Designing a nanobody against a sigma-70 domain-containing protein

Our target is an RNA polymerase sigma-70 domain-containing protein from Alphaproteobacteria, possibly just one domain of it: MDDKIDQELKYSHNQELAQRKKLMDDSMDILNPGEKEILTARRLTDEIATLEDLSKKYKISRERVRQIETKAFEKLQKAMLNASKSNNLLPKN

Our starting nanobody, numbered sequentially along the chain, is: QVQLQESGGGLVQAGGSLRLSCTVSGRLSILSAMGWFRQAAGKGREFVAAMDLFLETTYHTDSVKGRFTISKDSAKNTMYLQMNSLKPEDTAVYYCAHKQGFSGPTRPEFYDNWGQGTQVTVSS

A model of the two together, with the target as the first chain:
């Protein structure tokens, strides 16, 4: 009895984390490829790319990289929030 | 604006335990991380532990692994640091902090909001 309940709680939590990951991945689709790459490198991975690294890679100013990063982060969070409010972290049909 | 308040500090004997709490007021973004840092007298702030609040990845500095556990209670908007097997070298002011995004969880310069700190003193 107790072991089955504990397994069900762990399964439910793992399902929630997987749904959160899917929500984030799906929400990334509102971003263009450049926004995705810059945002990921600046905010969403353990490894941190500098503004200079990305400026050189994409041939744009460091200030433009920062602007893209900030706007992309705001757009992603808004999309994730709206999707989570609509169906408790699951997309509606 | 996010506001953070630590509690649970105090004086404890070596080998003892404390649980620190960090209560959050204001709106947390979905993509947030929170961390615990500490500052001993005359030293800079050093990383203790952090958690990505969305994916729940945790990080601990080597000297506290196995002794300290970071956790959260989302219903209470509270993050915890359970500190076991305390040593005199754990004596410090402990700060909770919040950042947007997940990059650089061990780096204090990436955290945007900080609590006032709570003193932990471990006597021998």
């Amino acid at each position: 009895m107790d072991d089955k309940i504990d397994q069900e709680l762990k399964y439910s939590h793992n399902q929630e984390l997987a749904q959160r990951k899917k929500l984030m991945d799906d929400s990334m689709d509102i971003l263009n490829p450049g926004e995705k790459e810059i945002l990921t490198a600046r905010r969403l991975t353990d490894e941190i790319a500098t503004l200079e690294d990305l400026s050189k890679k994409y041939k744009i100013s460091r200030e433009r990289v920062r602007q893209i990063e900030t706007k992309a982060f705001e757009k992603l969070q808004k999309a994730m929030l709206n999707a989570s409010k609509s169906n408790n972290l699951l997309p509606k049909n | 604006q996010v506001q953070l308040q630590e509690s649970g500090g105090g004086l404890v004997q070596a080998g003892g335990s404390l649980r620190l709490s960090c209560t959050v007021s204001g709106r947390l973004s979905i993509l947030s991380a929170m961390g615990w840092f500490r500052q001993a007298a005359g030293k800079g702030r050093e990383f203790v532990a952090a958690m990505d609040l969305f994916l729940e990845t945790t990080y601990h500095t080597d000297s506290v692994k196995g002794r300290f556990t970071i956790s959260k209670d989302s219903a209470k908007n509270t993050m915890y640091l359970q500190m076991n097997s305390l040593k005199p070298e754990d004596t410090a002011v402990y700060y909770c902090a919040h950042k947007q995004g997940f990059s650089g969880p061990t780096r204090p310069e990436f955290y945007d909001n900080w609590g006032q700190g709570t003193q932990v003193t471990v006597s021998s």

Every structure and binding effect here is a computed prediction, and none is an experimental finding.

Round 1. With L31V/L55G/G104N in place, the binder is predicted to fall far below the starting design. Originally, Leu31 in CDR1 nestles against the target's Phe73, Leu76, Gln77 and Met80, Leu55 in CDR2 rests on its Lys21, and Gly104 in CDR3 only grazes the surface. Shortening both leucines may cost packing, but the variant cannot be placed reliably, so its contacts are unknown.

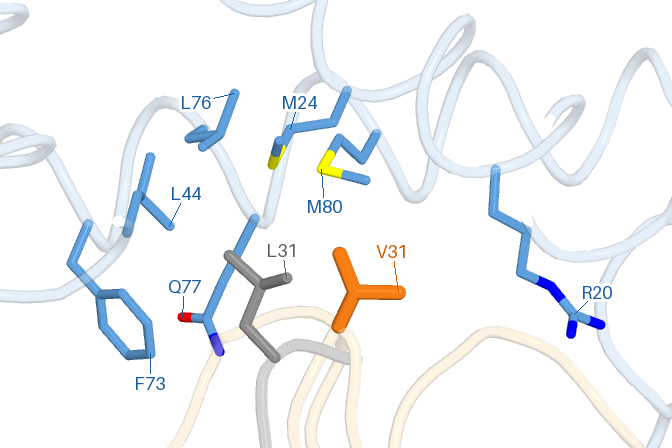
L31V beside target Phe73, Leu76, Gln77 and Met80, with the old side chain gray, the new one orange and target residues blue. These views use one predicted model apiece and draw its polar contacts as dashes; the description keeps to bonds found in a majority of the models.

Round 2. The interaction made by the L31R/F110Y variant is predicted to lose much of its strength against the best design so far, still our starting sequence. Arginine brings a charge to the largely nonpolar patch under Leu31, plausibly a poor match. Tyrosine adds a hydroxyl to Phe110, which lies on the target's Ile48. No dependable pose emerges.

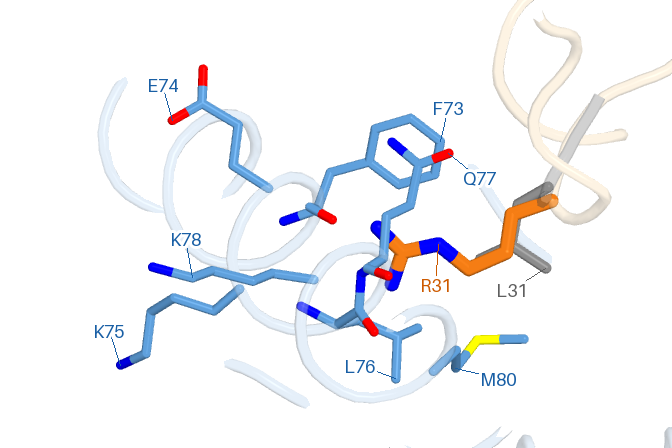
L31R, overlaid on the earlier pose, near target Phe73, Leu76, Gln77 and Met80.

Round 3. In the S29A/I30M/L53E/F110W variant, predicted recognition of the target is much poorer. Binder Ser29 gives up the hydroxyl that bonds to target Gln77, and the side chains touching target Met80 and Ile48, at binder positions 30 and 110, change shape. Position 53, which brushes target Arg20, gains a charge. With four replacements and an uncertain placement, we cannot single out a cause.

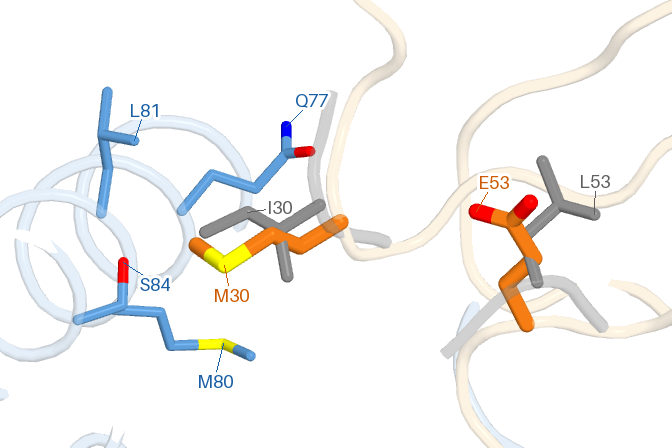
I30M/L53E, overlaid on the earlier pose, with target Gln77, Met80, Leu81 and Ser84.

Round 4. Next we assess L55I/E56D, and the model has it underperforming the best design so far by a wide margin. Binder Glu56 forms a salt bridge with the target's Arg20, hydrogen-bonds to its His13 and leans on its Leu17. Aspartate keeps the charge with less reach, while isoleucine reshapes the contact with target Lys21. Both replacements look conservative, yet the complex is left unresolved.

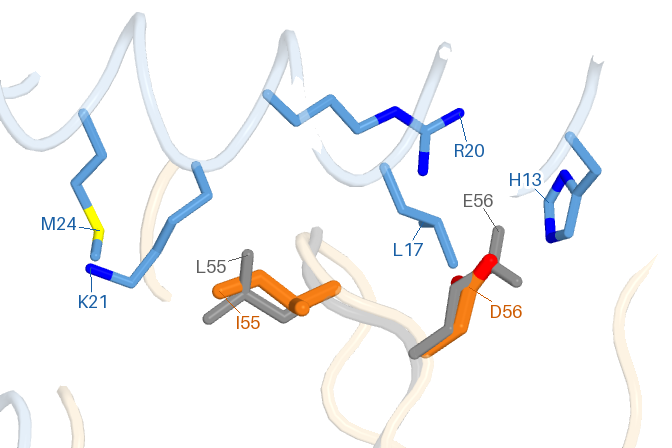
L55I/E56D, overlaid on the earlier pose, near target His13, Leu17, Arg20 and Lys21.

Round 5. With L31K/S103I in place, the binder is expected to do far worse than the best design so far. Binder Ser103 sits against a target loop, hydrogen-bonding to the backbone from Arg42 through Thr45. Isoleucine may be too bulky there, and lysine again puts a charge at position 31. These are inferences, because the model settles on no clear arrangement.

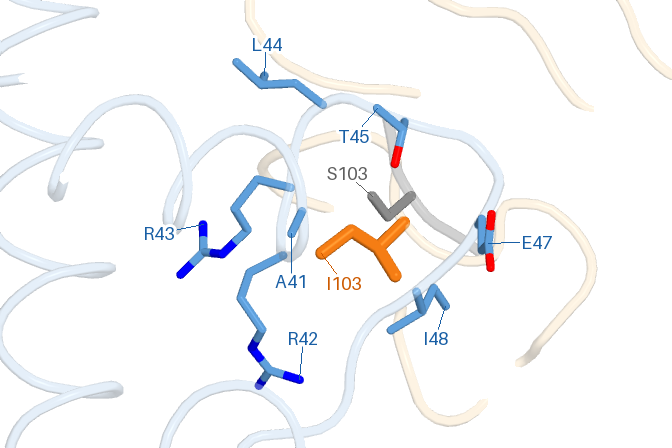
S103I, overlaid on the earlier pose, beside target Arg42, Arg43, Leu44 and Thr45.

Round 6. The interaction made by the F54D/S103V variant weakens sharply in the prediction. Binder Phe54 lies across the target's Arg20 and Met80, and its backbone bonds to that arginine. Aspartate could in principle pair with arginine, but it gives up the ring's broad surface, while valine puts a branch at position 103. We get no trustworthy pose.

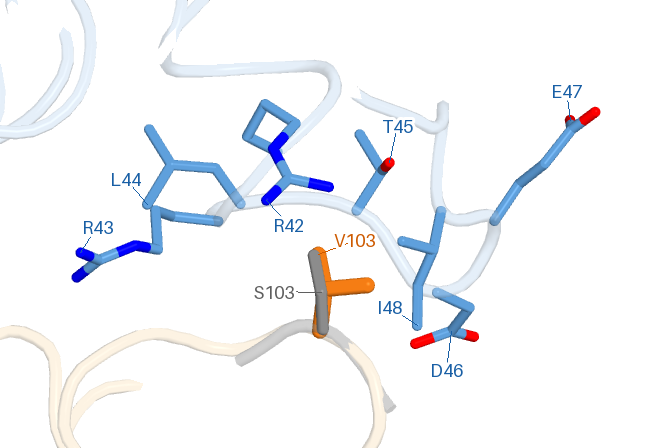
S103V, overlaid on the earlier pose, beside target Arg42 through Ile48.

Round 7. In the L53I/R107Y variant, modelled recognition of the target is poorer. Binder Leu53 hardly reaches target Arg20, and binder Arg107 has no persistent contact. The variant's placement is uncertain, and the original contacts do not explain the loss.

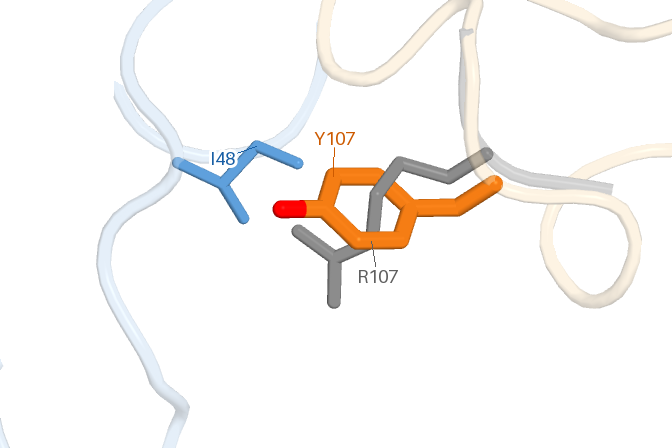
R107Y, overlaid on the earlier pose, with target Ile48.

Round 8. Assessing I30E/E56S/S103T, we find the binder predicted to trail the best design so far heavily. Glutamate puts a charge where binder Ile30 meets target Met80, and serine at 56 cannot form the salt bridge. Threonine keeps a hydroxyl at 103 but adds a methyl group. No reliable structure tells us which matters.

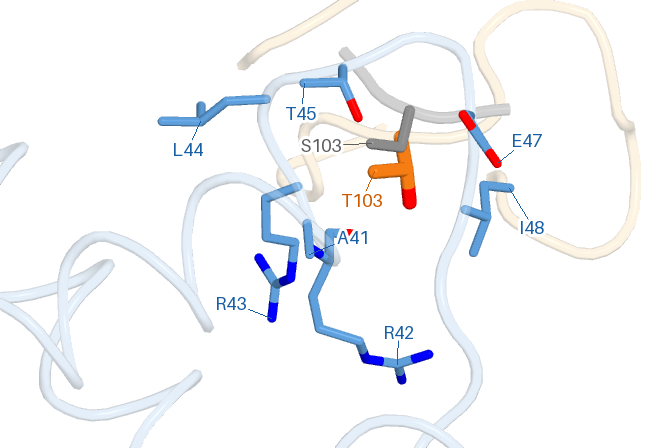
S103T, overlaid on the earlier pose, near target Arg42, Arg43, Leu44 and Thr45.

Round 9. With I30N/Y59R/G101N/S103Y in place, the binder is predicted to underperform the best design so far. Position 30 turns polar beside target Met80, and binder Tyr59 surrenders the side chain that touches and hydrogen-bonds to target Asp46. Two small CDR3 residues near target Arg43 also grow. Crowding is possible, though the pose is too uncertain to show it.

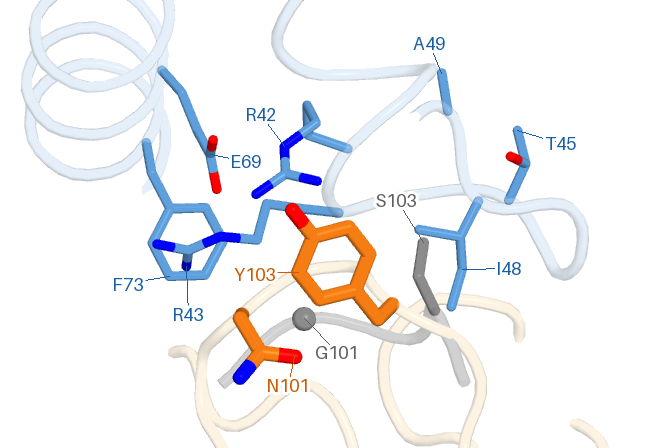
S103Y/G101N, overlaid on the earlier pose, near target Arg43, Ile48 and Phe73.

Round 10. The interaction made by the L55G/G101E variant loses a great deal of predicted strength. Glycine again removes the side chain resting on target Lys21. Binder Gly101 only skims the target's Arg43 and Phe73, and glutamate might suit the arginine, but it needs more room. The model finds no convincing pose.

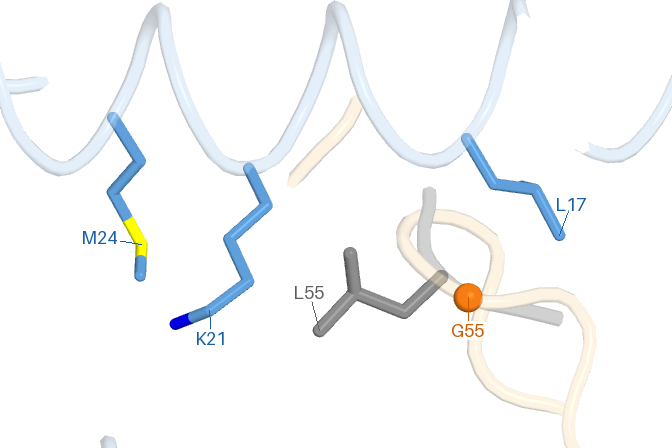
L55G with target Leu17, Lys21 and Met24.

Round 11. In the L31F/L55K/S103R variant, computed recognition of the target is far poorer. Phenylalanine keeps position 31 nonpolar but enlarges it. Lysine at 55 and arginine at 103 bring positive charges toward the target's Lys21 and Arg43, respectively. Bulk and repulsion are both plausible causes, with no firm structure to separate them.

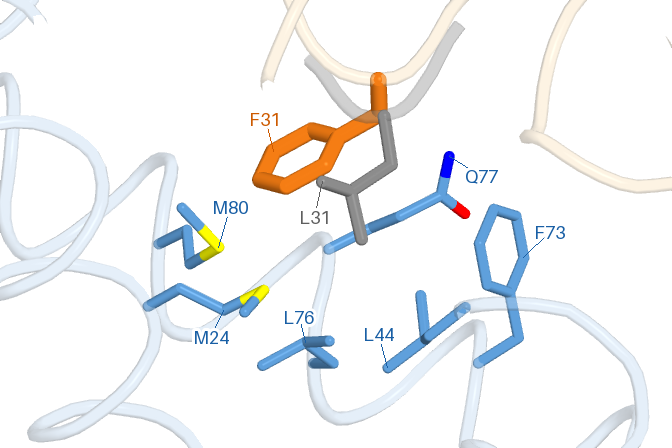
L31F among target Leu44, Phe73, Leu76 and Met80.

Round 12. We assess L31Y/Q100W, and the binder is expected to underperform the best design so far. Binder Leu31 and Gln100 both touch target Phe73, so two large rings may compete for space there. The resulting arrangement is undetermined.

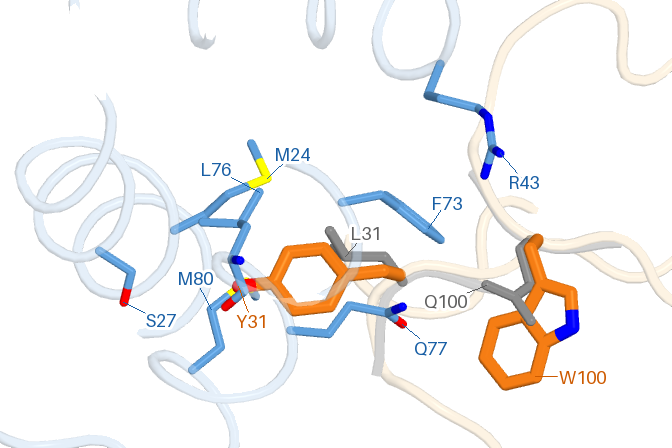
L31Y/Q100W, overlaid on the earlier pose, near target Arg43, Phe73 and Met80.

Round 13. With E56Q/Y59D/Q100W/F110D in place, the binder is predicted to fall well short of the best design so far. Position 56 loses its charge, and tryptophan again enlarges position 100. One new aspartate replaces the tyrosine facing the target's acidic Asp46, and the other replaces the ring on its nonpolar Ile48. Both seem chemically mismatched, although there is no dependable pose to inspect.

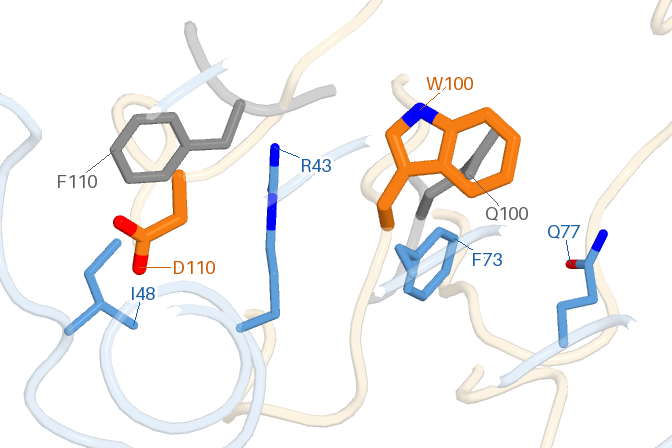
Q100W/F110D with target Arg43, Ile48, Phe73 and Gln77.

Round 14. The interaction made by the S29I/D52K variant gains greatly in predicted strength, and this becomes the best design so far. Binder position 29 trades a hydrogen bond to target Gln77 for packing against it. Binder Asp52 has no lasting contact, whereas Lys52 forms a salt bridge with target Asp46. Binder Ser103 loses its bond to the backbone of target Arg42. Added packing and complementary charge could both help, and we carry both replacements forward.

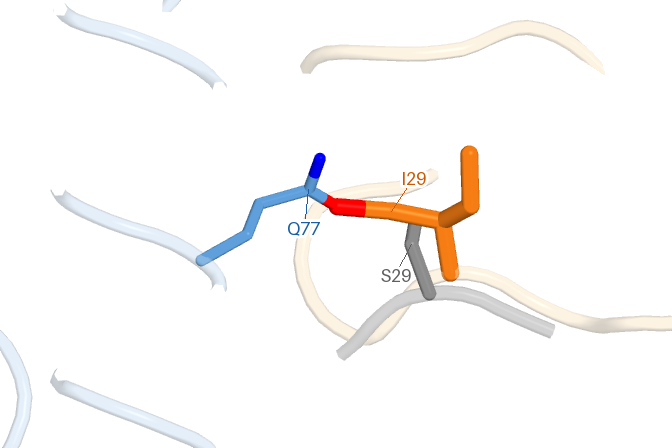
S29I beside target Gln77.

Round 15. In the L31I/K99R/Q100E/P105I variant, predicted recognition of the target is better, so we keep all four replacements. Binder Ile31 retains the target's Phe73, Gln77 and Met80 but lets go of its Leu44 and Leu76. Binder Glu100 swaps packing on target Phe73 for a backbone hydrogen bond with target Arg43, and binder Ile30 gains one with target Gln77. Meanwhile, binder Arg99 brings a like charge near Arg43, position 105 leaves target Asp46, and Ser103 regains target Arg42 while releasing Leu44 and Thr45. The new backbone bonds may outweigh the losses, but no single replacement can take the credit.

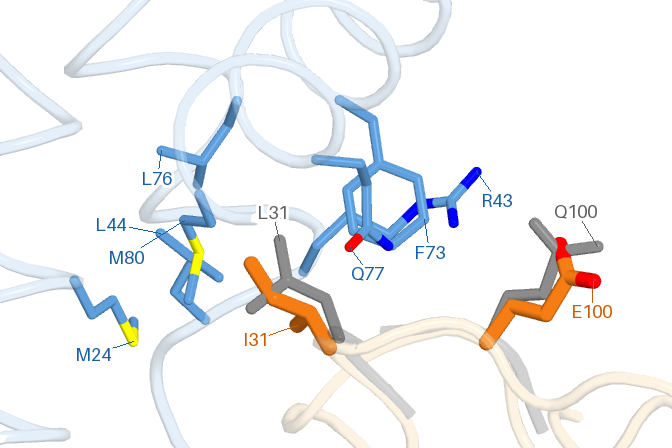
L31I/Q100E with target Arg43, Phe73, Gln77 and Met80.

Round 16. When we assess K52N/L53E/S103I, the binder is predicted to lag far behind the best design so far. Asn52 loses the salt bridge to target Asp46, and Glu53 still only brushes target Arg20. Ile103 rests on the target's Leu44, Thr45 and Asp46, without serine's hydrogen bonds, including the backbone pairing with target Arg43. Elsewhere, binder Arg27 gains a salt bridge to target Glu74, while binder Ile29 loses its packing. The larger side chain at 103 may be pushing CDR3 out of register.

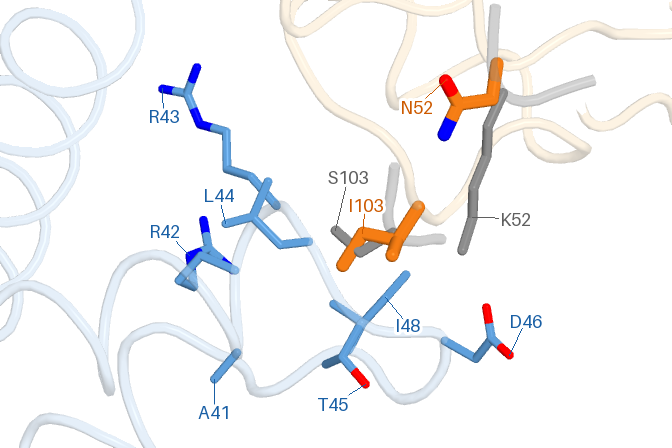
S103I/K52N with target Arg43, Leu44, Thr45 and Asp46.

Round 17. With L55R/G101R/F102M in place, the binder does far worse in the model than the best design so far. Arg55 only grazes target Lys21. Arg101 forms a salt bridge with target Glu69 but approaches the target's positive Arg42 and Arg43. Met102 keeps target Leu44 while losing phenylalanine's contact with target Met24 and the backbone bond with Arg43. The whole binder shifts, and its Ile29 and Ile30 lose their hold on target Gln77 and Met80. One new salt bridge apparently cannot pay for all that.

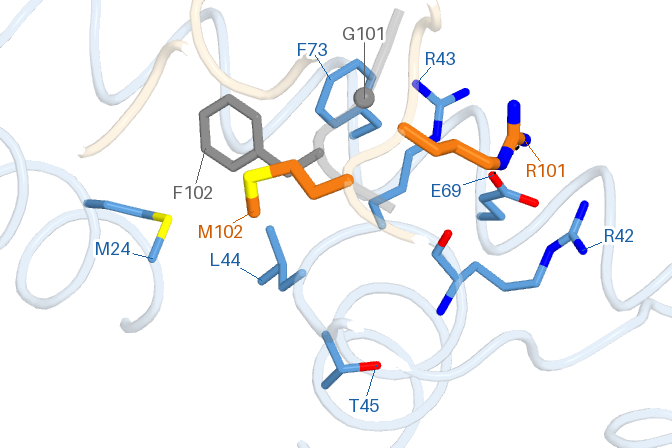
F102M/G101R near target Met24, Arg43, Leu44 and Glu69.

Round 18. The interaction made by the F54E/S103Y/F110Q variant is predicted to be much weaker than that of the best design so far. There, binder Phe54 covers the target's Arg20, Leu23, Met80 and Pro91, and Phe110 covers its Ile48. Both rings give way to polar side chains, and position 103 grows again. Lost packing and crowding are reasonable guesses, but the pose is unresolved.

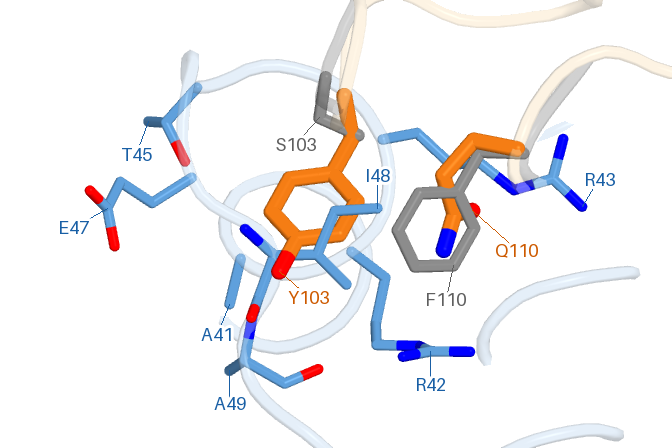
S103Y/F110Q, overlaid on the earlier pose, near target Arg43, Thr45 and Ile48.

Round 19. In the L55F/E56G/S103G variant, predicted recognition of the target is better, and we keep these replacements. Where binder Leu55 touches only target Lys21, Phe55 spreads over the target's Leu17, Arg20, Lys21 and Met24. Gly56 gives up all of glutamate's contacts. Gly103 preserves the backbone pairing with target Arg43, suggesting that smallness matters more there than the hydroxyl. The salt bridge from binder Lys52 disappears, while binder Arg27 pairs with target Glu74 and binder Leu28 gains a backbone bond with target Gln77. The broader packing may compensate for the lost charge pairs, though the three replacements are never separated.

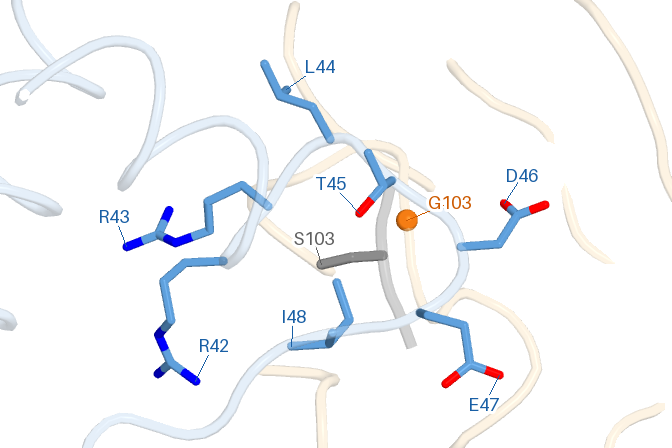
S103G beside target Arg42, Arg43, Leu44 and Thr45.

The best design overall combines rounds 14, 15 and 19, has a confidently modelled interface, and is predicted to bind far better than the start: QVQLQESGGGLVQAGGSLRLSCTVSGRLIIISAMGWFRQAAGKGREFVAAMKLFFGTTYHTDSVKGRFTISKDSAKNTMYLQMNSLKPEDTAVYYCAHREGFGGITRPEFYDNWGQGTQVTVSS

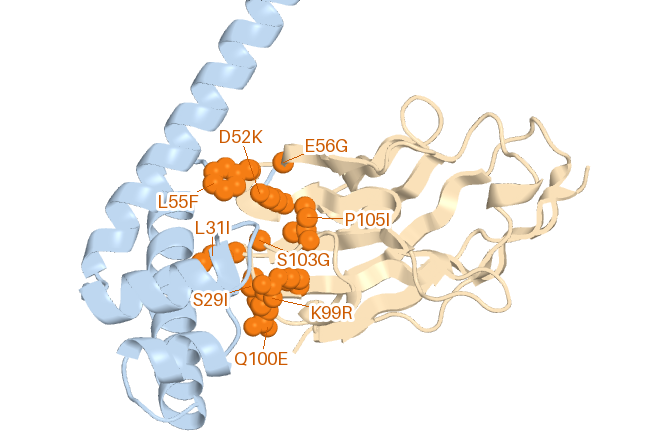
The whole final complex, with the target pale blue, the binder pale orange and side chains that differ from the start as orange spheres.

So what does this target want? The predictions favor nonpolar side chains on its helices, held in place by backbone hydrogen bonds. In CDR1, isoleucines at 29, 30 and 31 together cover the target's Phe73, Leu76, Met80 and Leu81, while the backbone at 28, 30 and 31 bonds to its Gln77. In CDR2, phenylalanines at 54 and 55 cover the target helix from Leu17 to Met24. In CDR3, they favor keeping Phe102 on target Met24 and Leu44, Phe110 on target Ile48, and a very small residue at 103, with the backbone at 100, 102 and 103 bonding to target Arg43. Binder Arg27 adds a salt bridge, and framework residues Lys72 and Ser74 hydrogen-bond to the target's tail. The earlier salt bridges from positions 52 and 56 appear dispensable in this setting.

The predictions argue against charged or aromatic side chains at 31, polar ones at 30 and 54, glycine or positive charge at 55, enlarging Gly101, and anything bigger than serine at 103. Because every round changes several residues together, these are inferred tendencies, and no position's effect is established on its own.